# Antibody Fv design against a Bacillota MmcQ/YjbR family DNA-binding protein

Target (residues cited without VH or VL belong to it): METRPYGELPLVFKLCGKVFAELYPEAGNYKITLKCEPTLADLYRRQFTDAVVRGYHCPRALWPYWNTVYFDKVPHDLIKRMIDHSYLEVVKKLTKVQRAGLPQNE

Starting Fv, numbered sequentially along each chain: VH: EVQLVESGGGLVQPGGSLRLSCAASGYDFDDYFMHWVRQAPGKGLEWVGMITPVSGSTRFNPNFKDRFTISADTSKNTAYLQMNSLRAEDTAVYYCATEDFRLFALQYWGQGTLVTVSS VL: DIQMTQSPSSLSASVGDRVTITCKSSQSLGGSRGSINFLAWYQQKPGKAPKLLIYWASKLQSGVPSRFSGSGSGTDFTLTISSLQPEDFATYYCQQSLYLPWTFGQGTKVEIK

Computed backbone of the complex, before any changes:
């Protein structure tokens, strides 16, 4: 689900009221902020220095769990997997009632 | 114990359709990715595609995108591969396999189901 | 598509031998500084499904004997069996998982001498 809480940018995608992606689709600065399992999140930040960084606009308590990924420096197929991973990480924090209400397609 | 059981294989004529099922147990179906991989007789492995069961999102090998569809029913812990417009070269053993979202590798595999496309 | 080329296509070995199988990718699958290399190794016995041995090029899957090890980075990867056992006679496949579609090497058959 897309929202625009800061005017035209970023594009905010939610699942049961929880953000799983924030997209910044500006030319020359395309980036996306995604939730990630903390061990893998740290590995991505070390492997893709300056291309995968701590989550943009994230409070310090969330830094282990959120990365910002720059589109021009990371393979796009990997970014697609990172998006799928972020969705799944948010689902893990949902209650059984919330999970039961999930749409089959989004 | 993780178990994946494929079913629905068999003999089908060229141009026909077939739906394969992959019944999963022993893990939380919503927390893993599901993949389909095929192996033609005497040949190597070919990735068909994948699904994120909880979201319904799919990714495909482009060779199959127009003819094959992947879906899942999370209430039955089952993934499906719908194959249409089948050709002789689609004859293969079809496997389903799970992936922990972190691994980028296929941890657990079913035993496969044979699809034979022949006149 | 990323091409995955294994060498050799087949080999014959005796129990106790050290066996080395190589895999080359047409594009880099990662770097060397403790980074993830998106490369997996599988074992397949006749009539059976493949079994995961190694992920991230060098990480041993749970339950896999320690005689199996993976190494390499970038475009060049190696699977090593330090002391071949009777149950290790099988076909081995490498597989890249960085680019879609995921692609496999053509396989290496390890036979008893």
């Amino acid at each position: 689900m897309e929202t625009r809480p800061y005017g035209e940018l970023p594009l905010v995608f939610k699942l049961c009221g929880k953000v799983f992606a924030e997209l910044y689709p500006e030319a020359g600065n395309y980036k996306i902020t995604l939730k990630c399992e903390p061990t893998l999140a740290d590995l991505y930040r070390r492997q893709f220095t300056d291309a995968v960084v701590r989550g943009y606009h994230c409070p310090r308590a969330l830094w282990p769990y959120w990365n910002t990924v720059y589109f021009d420096k990371v393979p796009h197929d990997l970014i697609k997997r990172m998006i799928d991973h972020s969705y799944l990480e948010v689902v893990k924090k949902l209650t059984k009632v919330q999970r039961a209400g999930l749409p089959q397609n989004e | 114990e993780v178990q994946l059981v494929e079913s629905g294989g068999g003999l089908v004529q060229p141009g026909g359709s077939l739906r394969l099922s992959c019944a999963a147990s022993g893990y939380d179906f919503d927390d893993y990715f599901m993949h389909w991989v095929r192996q033609a007789p005497g040949k190597g492995l070919e990735w068909v595609g994948m699904i994120t069961p909880v979201s319904g999102s799919t990714r495909f090998n482009p060779n199959f995108k127009d003819r094959f569809t992947i879906s899942a029913d999370t209430s039955k812990n089952t993934a499906y591969l719908q194959m249409n417009s089948l050709r002789a070269e689609d004859t293969a053993v079809y496997y389903c396999a799970t992936e922990d979202f972190r691994l980028f590798a296929l941890q657990y595999w079913g035993q496969g189901t044979l699809v034979t496309v022949s006149s | 598509d990323i091409q995955m080329t294994q060498s050799p296509s087949s080999l014959s070995a005796s129990v106790g031998d050290r066996v080395t199988i190589t895999c080359k990718s047409s594009q880099s699958l990662g770097g060397s500084r403790g980074s993830i290399n998106f490369l997996a190794w599988y074992q397949q016995k006749p009539g059976k499904a493949p079994k995961l041995l190694i992920y991230w090029a060098s990480k041993l899957q749970s339950g896999v004997p320690s005689r199996f090890s993976g190494s390499g980075s970038g475009t060049d990867f190696t699977l090593t069996i330090s002391s071949l056992q009777p149950e290790d006679f099988a076909t081995y496949y490498c597989q890249q998982s960085l680019y879609l579609p995921w692609t496999f090497g053509q396989g290496t058959k390890v036979e008893i001498k």

All structures and binding effects were computed from modelled interfaces, not measured.

## The helical face and its edges

The first step combined VH F33W with VL I36R. VH F33 had rested against R81, D84 and L88, while VL I36 touched L43 and Y44 and hydrogen-bonded to Q47 through its backbone. The calculation strongly disfavored the pair, and no reliable pose emerged. Added bulk or a charge beside hydrophobic residues may have been responsible.

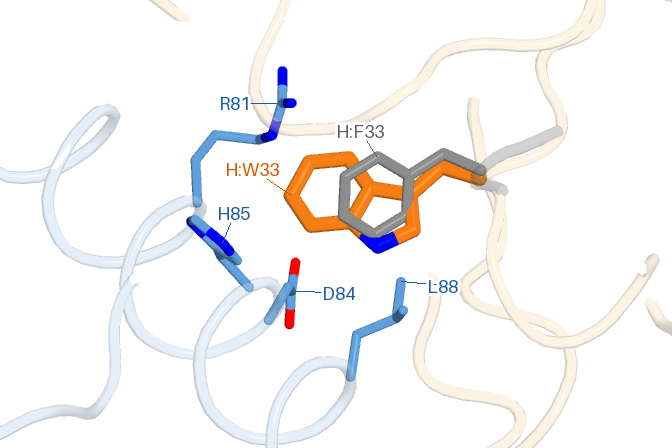
VH F33W overlaid on the baseline pose near R81, D84 and L88, with the old side chain gray, the new one orange and target residues blue. Throughout, dashed lines are the polar contacts of just the one model drawn; only those that persist from model to model count as bonds in the text.

Next came VH M50W and VH V54R, replacing a methionine that grazed R81 and a valine lying against Y87 and V91. This variant was far inferior by the score. Its placement was uncertain, though both larger side chains could have caused crowding.

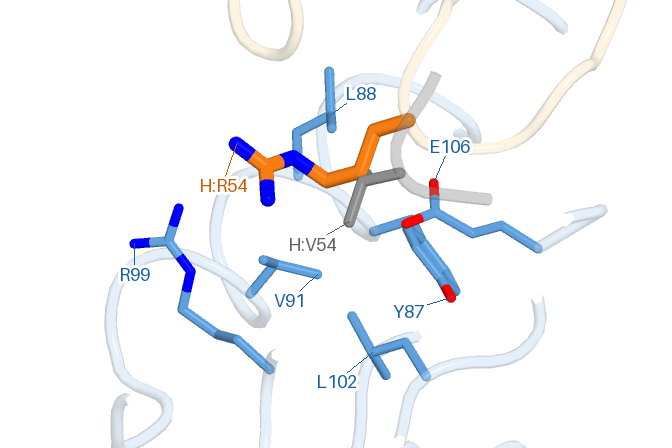
VH V54R near Y87, L88 and V91.

VL F38P and VL W102Y altered a contact with L78 and a marginal one with R81, respectively. They were heavily disfavored, with no dependable pose. Proline may have distorted CDR-L1 besides removing an aromatic ring.

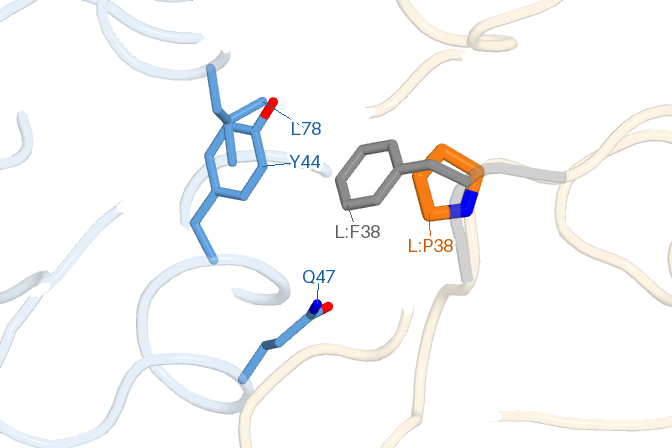
VL F38P overlaid on the baseline pose near Y44, Q47 and L78.

In CDR-L3, VL Y99W and VL L100I changed the residues touching P75 and D77, the latter also through a backbone hydrogen bond. The result was much inferior by the score and could not be placed confidently. Isoleucine's branching near the backbone might have disturbed that bond.

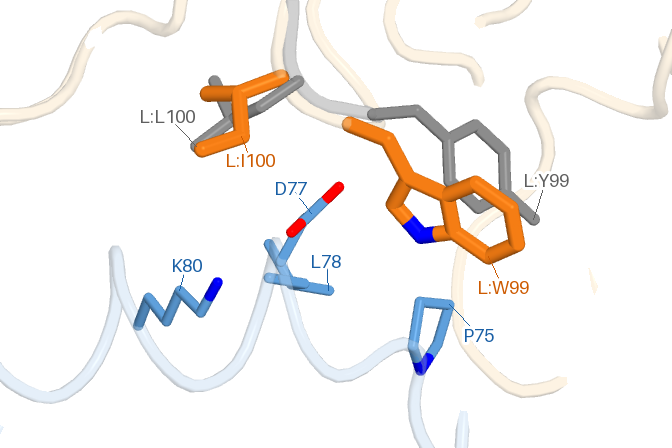
VL Y99W and L100I overlaid on the baseline pose near P75 and D77.

## Around R81 and D84

VH S57E replaced a serine just reaching D84, and VH F104W enlarged a ring lying on L78 and R81. The calculation strongly disfavored them. Without a trustworthy pose, repulsion from D84 and crowding by tryptophan remained conjectures.

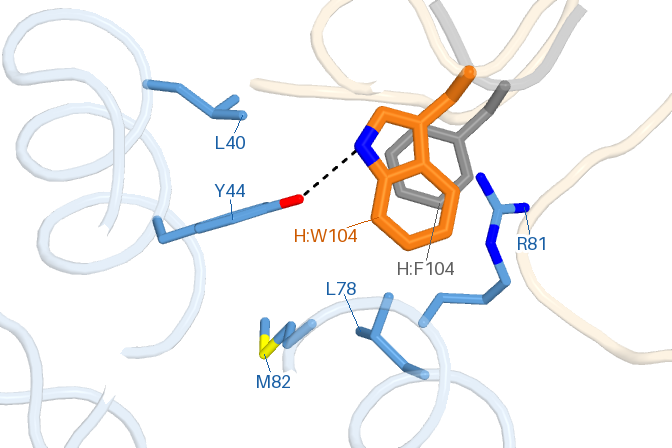
VH F104W near Y44, L78, R81 and M82.

VH F104W was then paired with VL R33G, at a position lacking steady target contact. This too was far inferior by the score, with no settled pose. The shared tryptophan was the likelier cause, although it was never tested alone.

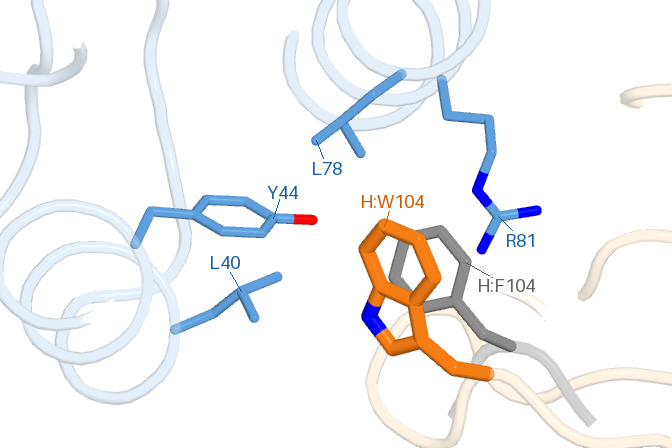
VH F104W near L40, Y44, L78 and R81.

VH F33L removed the ring beside R81, D84 and L88, while VL L100P changed the residue bonded to D77. The pair was sharply disfavored and yielded no reliable complex. Proline lacks a backbone NH, which may have cost that bond.

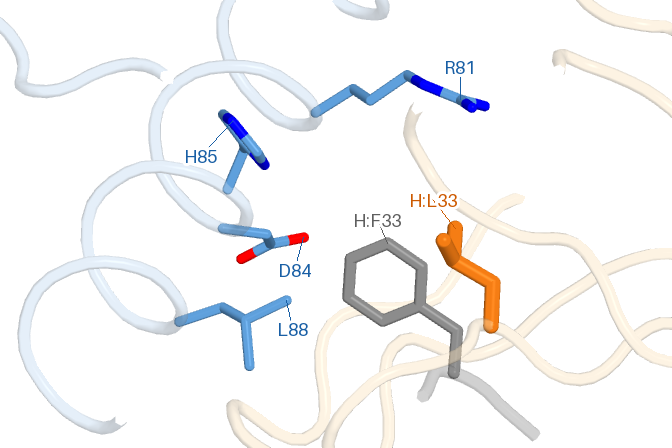
VH F33L near R81, D84 and L88.

VH R59N replaced the salt-bridge partner of D84, and VL I36Y the isoleucine against L43 and Y44. By the score, the variant was inferior. Its pose was unresolved, but asparagine cannot form a salt bridge, and tyrosine may have been too large.

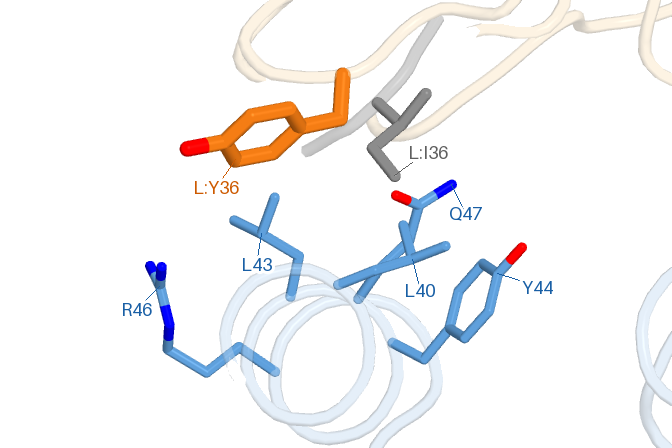
VL I36Y overlaid on the baseline pose near L43, Y44 and Q47.

## The hydrophobic patches at L88 and L43

VH D31L changed an aspartate touching K92, and VL N37I a residue with no steady contact. The calculation favored this design, which became the baseline. VH L31 touched both V91 and K92, plausibly supplying a better nonpolar match, while VL I37 remained out of contact. VH D30 gained a salt bridge to R99, and VH T52 and VH S57 hydrogen-bonded to D84, although a few contacts elsewhere lapsed.

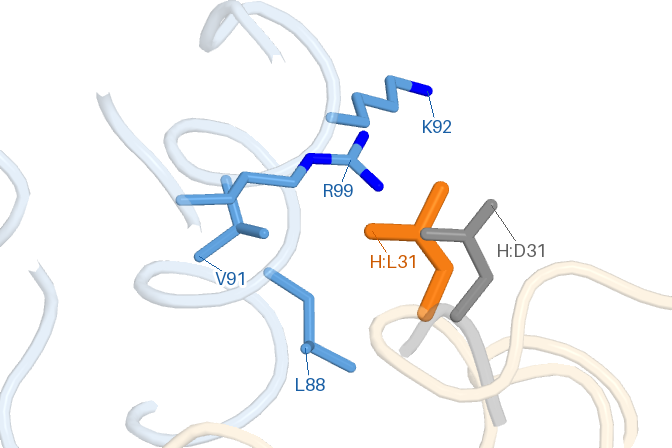
VH D31L near L88, V91 and K92.

VH T52I and VL I36L followed. The threonine had bonded to D84 and touched L88; the isoleucine now lay against L40, L43 and Y44. Superior by the score, both changes were carried forward. VH I52 only packed against D84, VL L36 kept the same partners, and VH V54 shifted from Y87 to L88. With hydrogen bonds to D84 lost, the contacts did not clearly explain the gain.

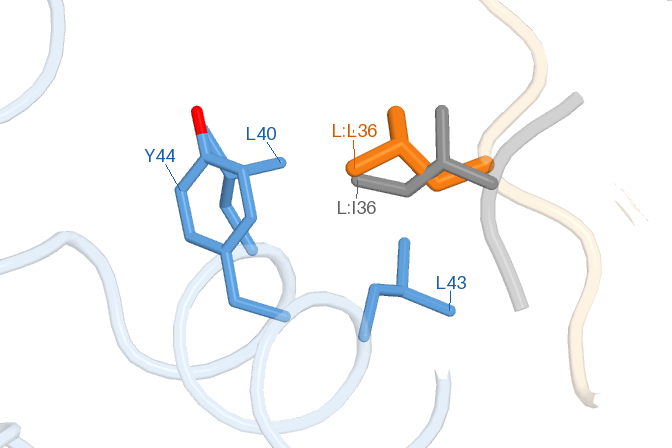
VL I36L near L40, L43 and Y44.

VH I52Y and VL L100Y put tyrosines at the positions touching D84 and D77. The score was essentially unchanged, so the baseline stood. VH Y52 reached Y87 and L88 instead, and VL Y100 preserved the contacts with D77, including the backbone bond. Gains and losses elsewhere may have cancelled.

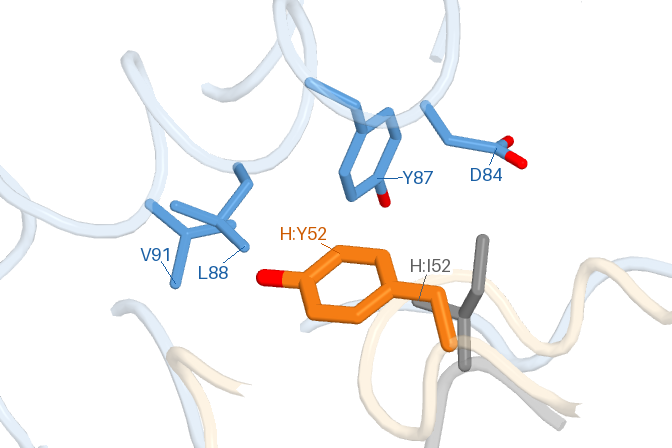
VH I52Y near D84, Y87 and L88.

VH V54Y and VH S57W enlarged two CDR-H2 residues. The valine had touched L88 and V91 and formed a backbone bond to Q104; the serine had skimmed N105 and E106. The calculation disfavored this step by a wide margin. VH Y54 met Y87 and L88 but lost V91 and Q104, VH W57 met K80, and VH L31 also left V91. The added bulk probably displaced the loops.

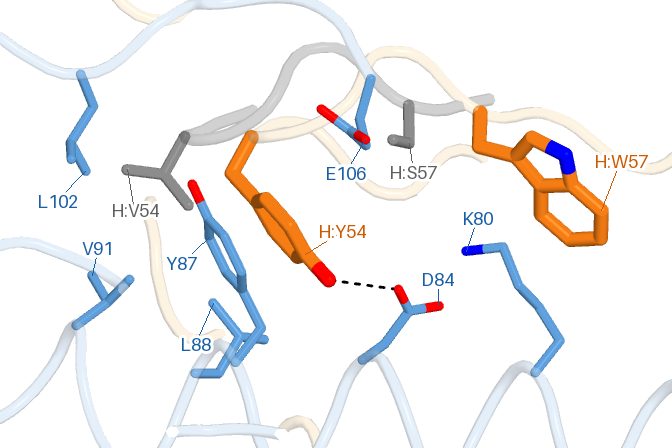
VH V54Y and S57W near K80, Y87, L88 and V91.

## CDR-H3 and the surrounding loops

VH F104D and VL F38Y changed two rings touching L78, the former also against Y44 and R81. The design was far inferior by the score. VH D104 formed a salt bridge with R81 and VL Y38 a hydrogen bond with Q47, but VH F33 and VH F101 lost their hold on R81. The new polar contacts apparently could not replace aromatic packing.

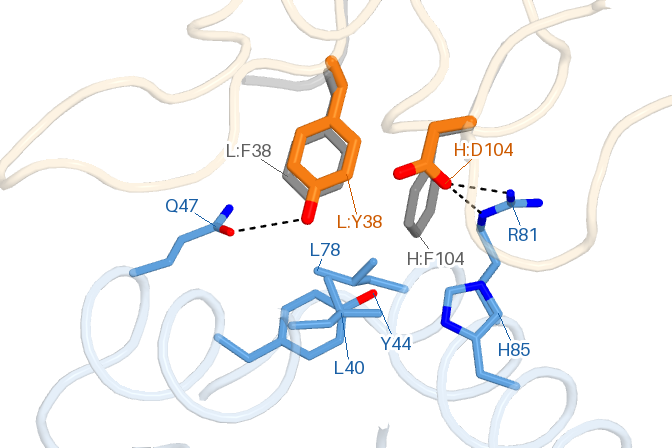
VH F104D and VL F38Y near Y44, Q47, L78 and R81.

VH F101Y was combined with VL L100Y. The phenylalanine had lain along H85, L88 and E89 with its backbone bonded to R81, and the leucine had held D77. This pair was favored by the calculation and became the baseline. Both tyrosines retained those contacts, and VH Y101 added a hydrogen bond to E89. That bond was a plausible contributor, although neither change was isolated.

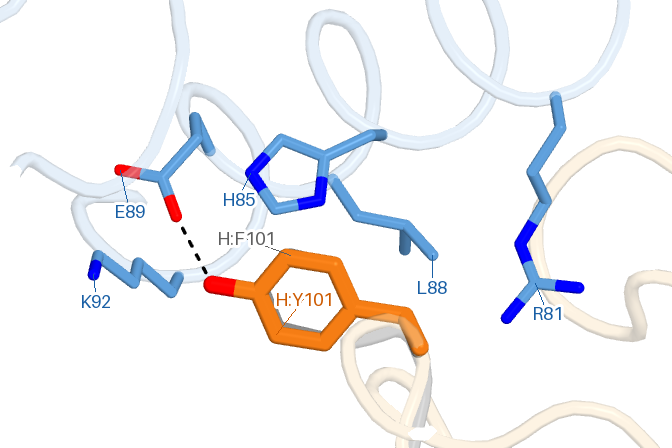
VH F101Y near R81, H85, L88 and E89.

VH L31S shortened the residue against K92, and VH D100N neutralized one that grazed R81. The variant proved inferior by the score. VH S31 only brushed L88 and K92, VH N100 stayed marginal, and VH D30 stopped packing against R99. Reduced packing or the loss of negative charge near R81 could have accounted for it.

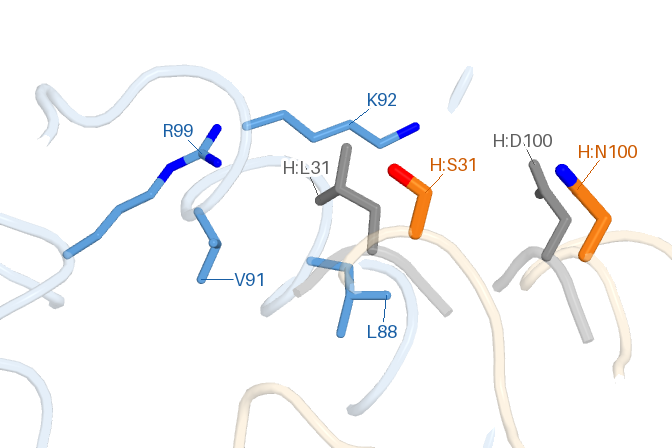
VH L31S and D100N near L88, V91 and K92.

VH R59Y replaced the arginine paired with D84, and VL Y99W the tyrosine on P75. The calculation showed no real preference, and the baseline was kept. VH Y59 hydrogen-bonded to D84 and touched K80, perhaps offsetting the lost salt bridge. VL W99 covered P75 and D77, suggesting that tryptophan itself was tolerable there.

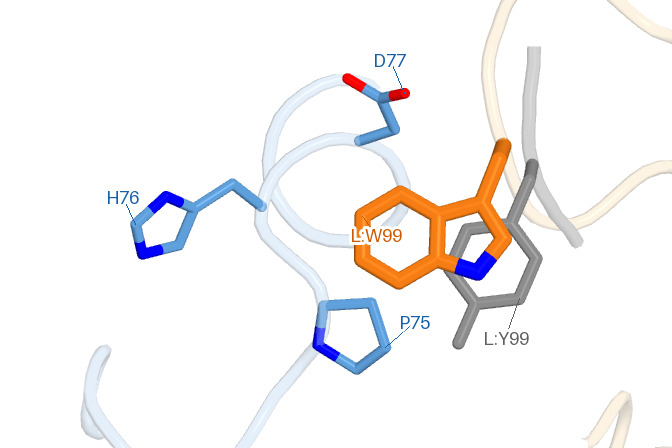
VL Y99W near P75, H76 and D77.

## The complete interface

The best design carried VH D31L, T52I and F101Y with VL I36L, N37I and L100Y. It was far superior to the start by the score, and its predicted interface was confident.

Final Fv: VH: EVQLVESGGGLVQPGGSLRLSCAASGYDFDLYFMHWVRQAPGKGLEWVGMIIPVSGSTRFNPNFKDRFTISADTSKNTAYLQMNSLRAEDTAVYYCATEDYRLFALQYWGQGTLVTVSS VL: DIQMTQSPSSLSASVGDRVTITCKSSQSLGGSRGSLIFLAWYQQKPGKAPKLLIYWASKLQSGVPSRFSGSGSGTDFTLTISSLQPEDFATYYCQQSLYYPWTFGQGTKVEIK

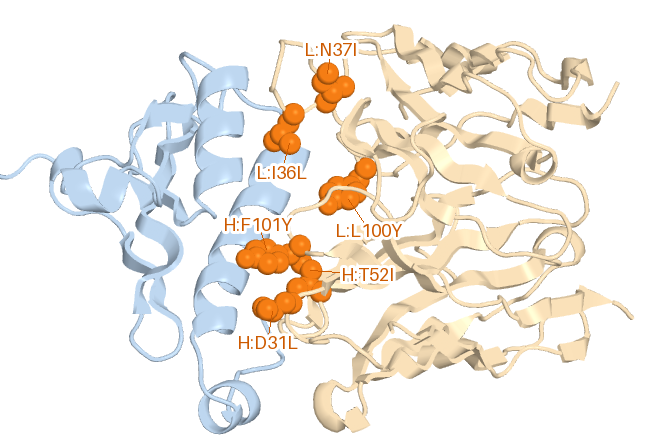
The final complex, with the target pale blue, the binder pale orange and side chains differing from the start as orange spheres.

Since every change was tested in a pair, the preferences at single positions were inferred. The predictions favored an aromatic core: VH F33 on R81 and L88, VH F104 and VL F38 on L78, and VH Y101 along H85 and L88 with its hydrogen bond to E89. They favored moderately sized aliphatic residues around it, with VH L31 at K92, VH I52 at D84, VH V54 at Y87 and V91, and VL L36 on L40, L43 and Y44.

The favored designs also kept acidic VH D28 and VH D30 facing R99, VH E99 facing R81, and a partner for D84 at VH 59, where tyrosine appeared comparable to arginine. At VL 100, leucine and tyrosine both preserved the backbone bond to D77. The calculation disfavored variants with bulky or charged residues at VH 54, VH 57 or VL 36, with replacements for the phenylalanines at VH 33, VH 104 or VL 38, or with proline in the light-chain contact loops.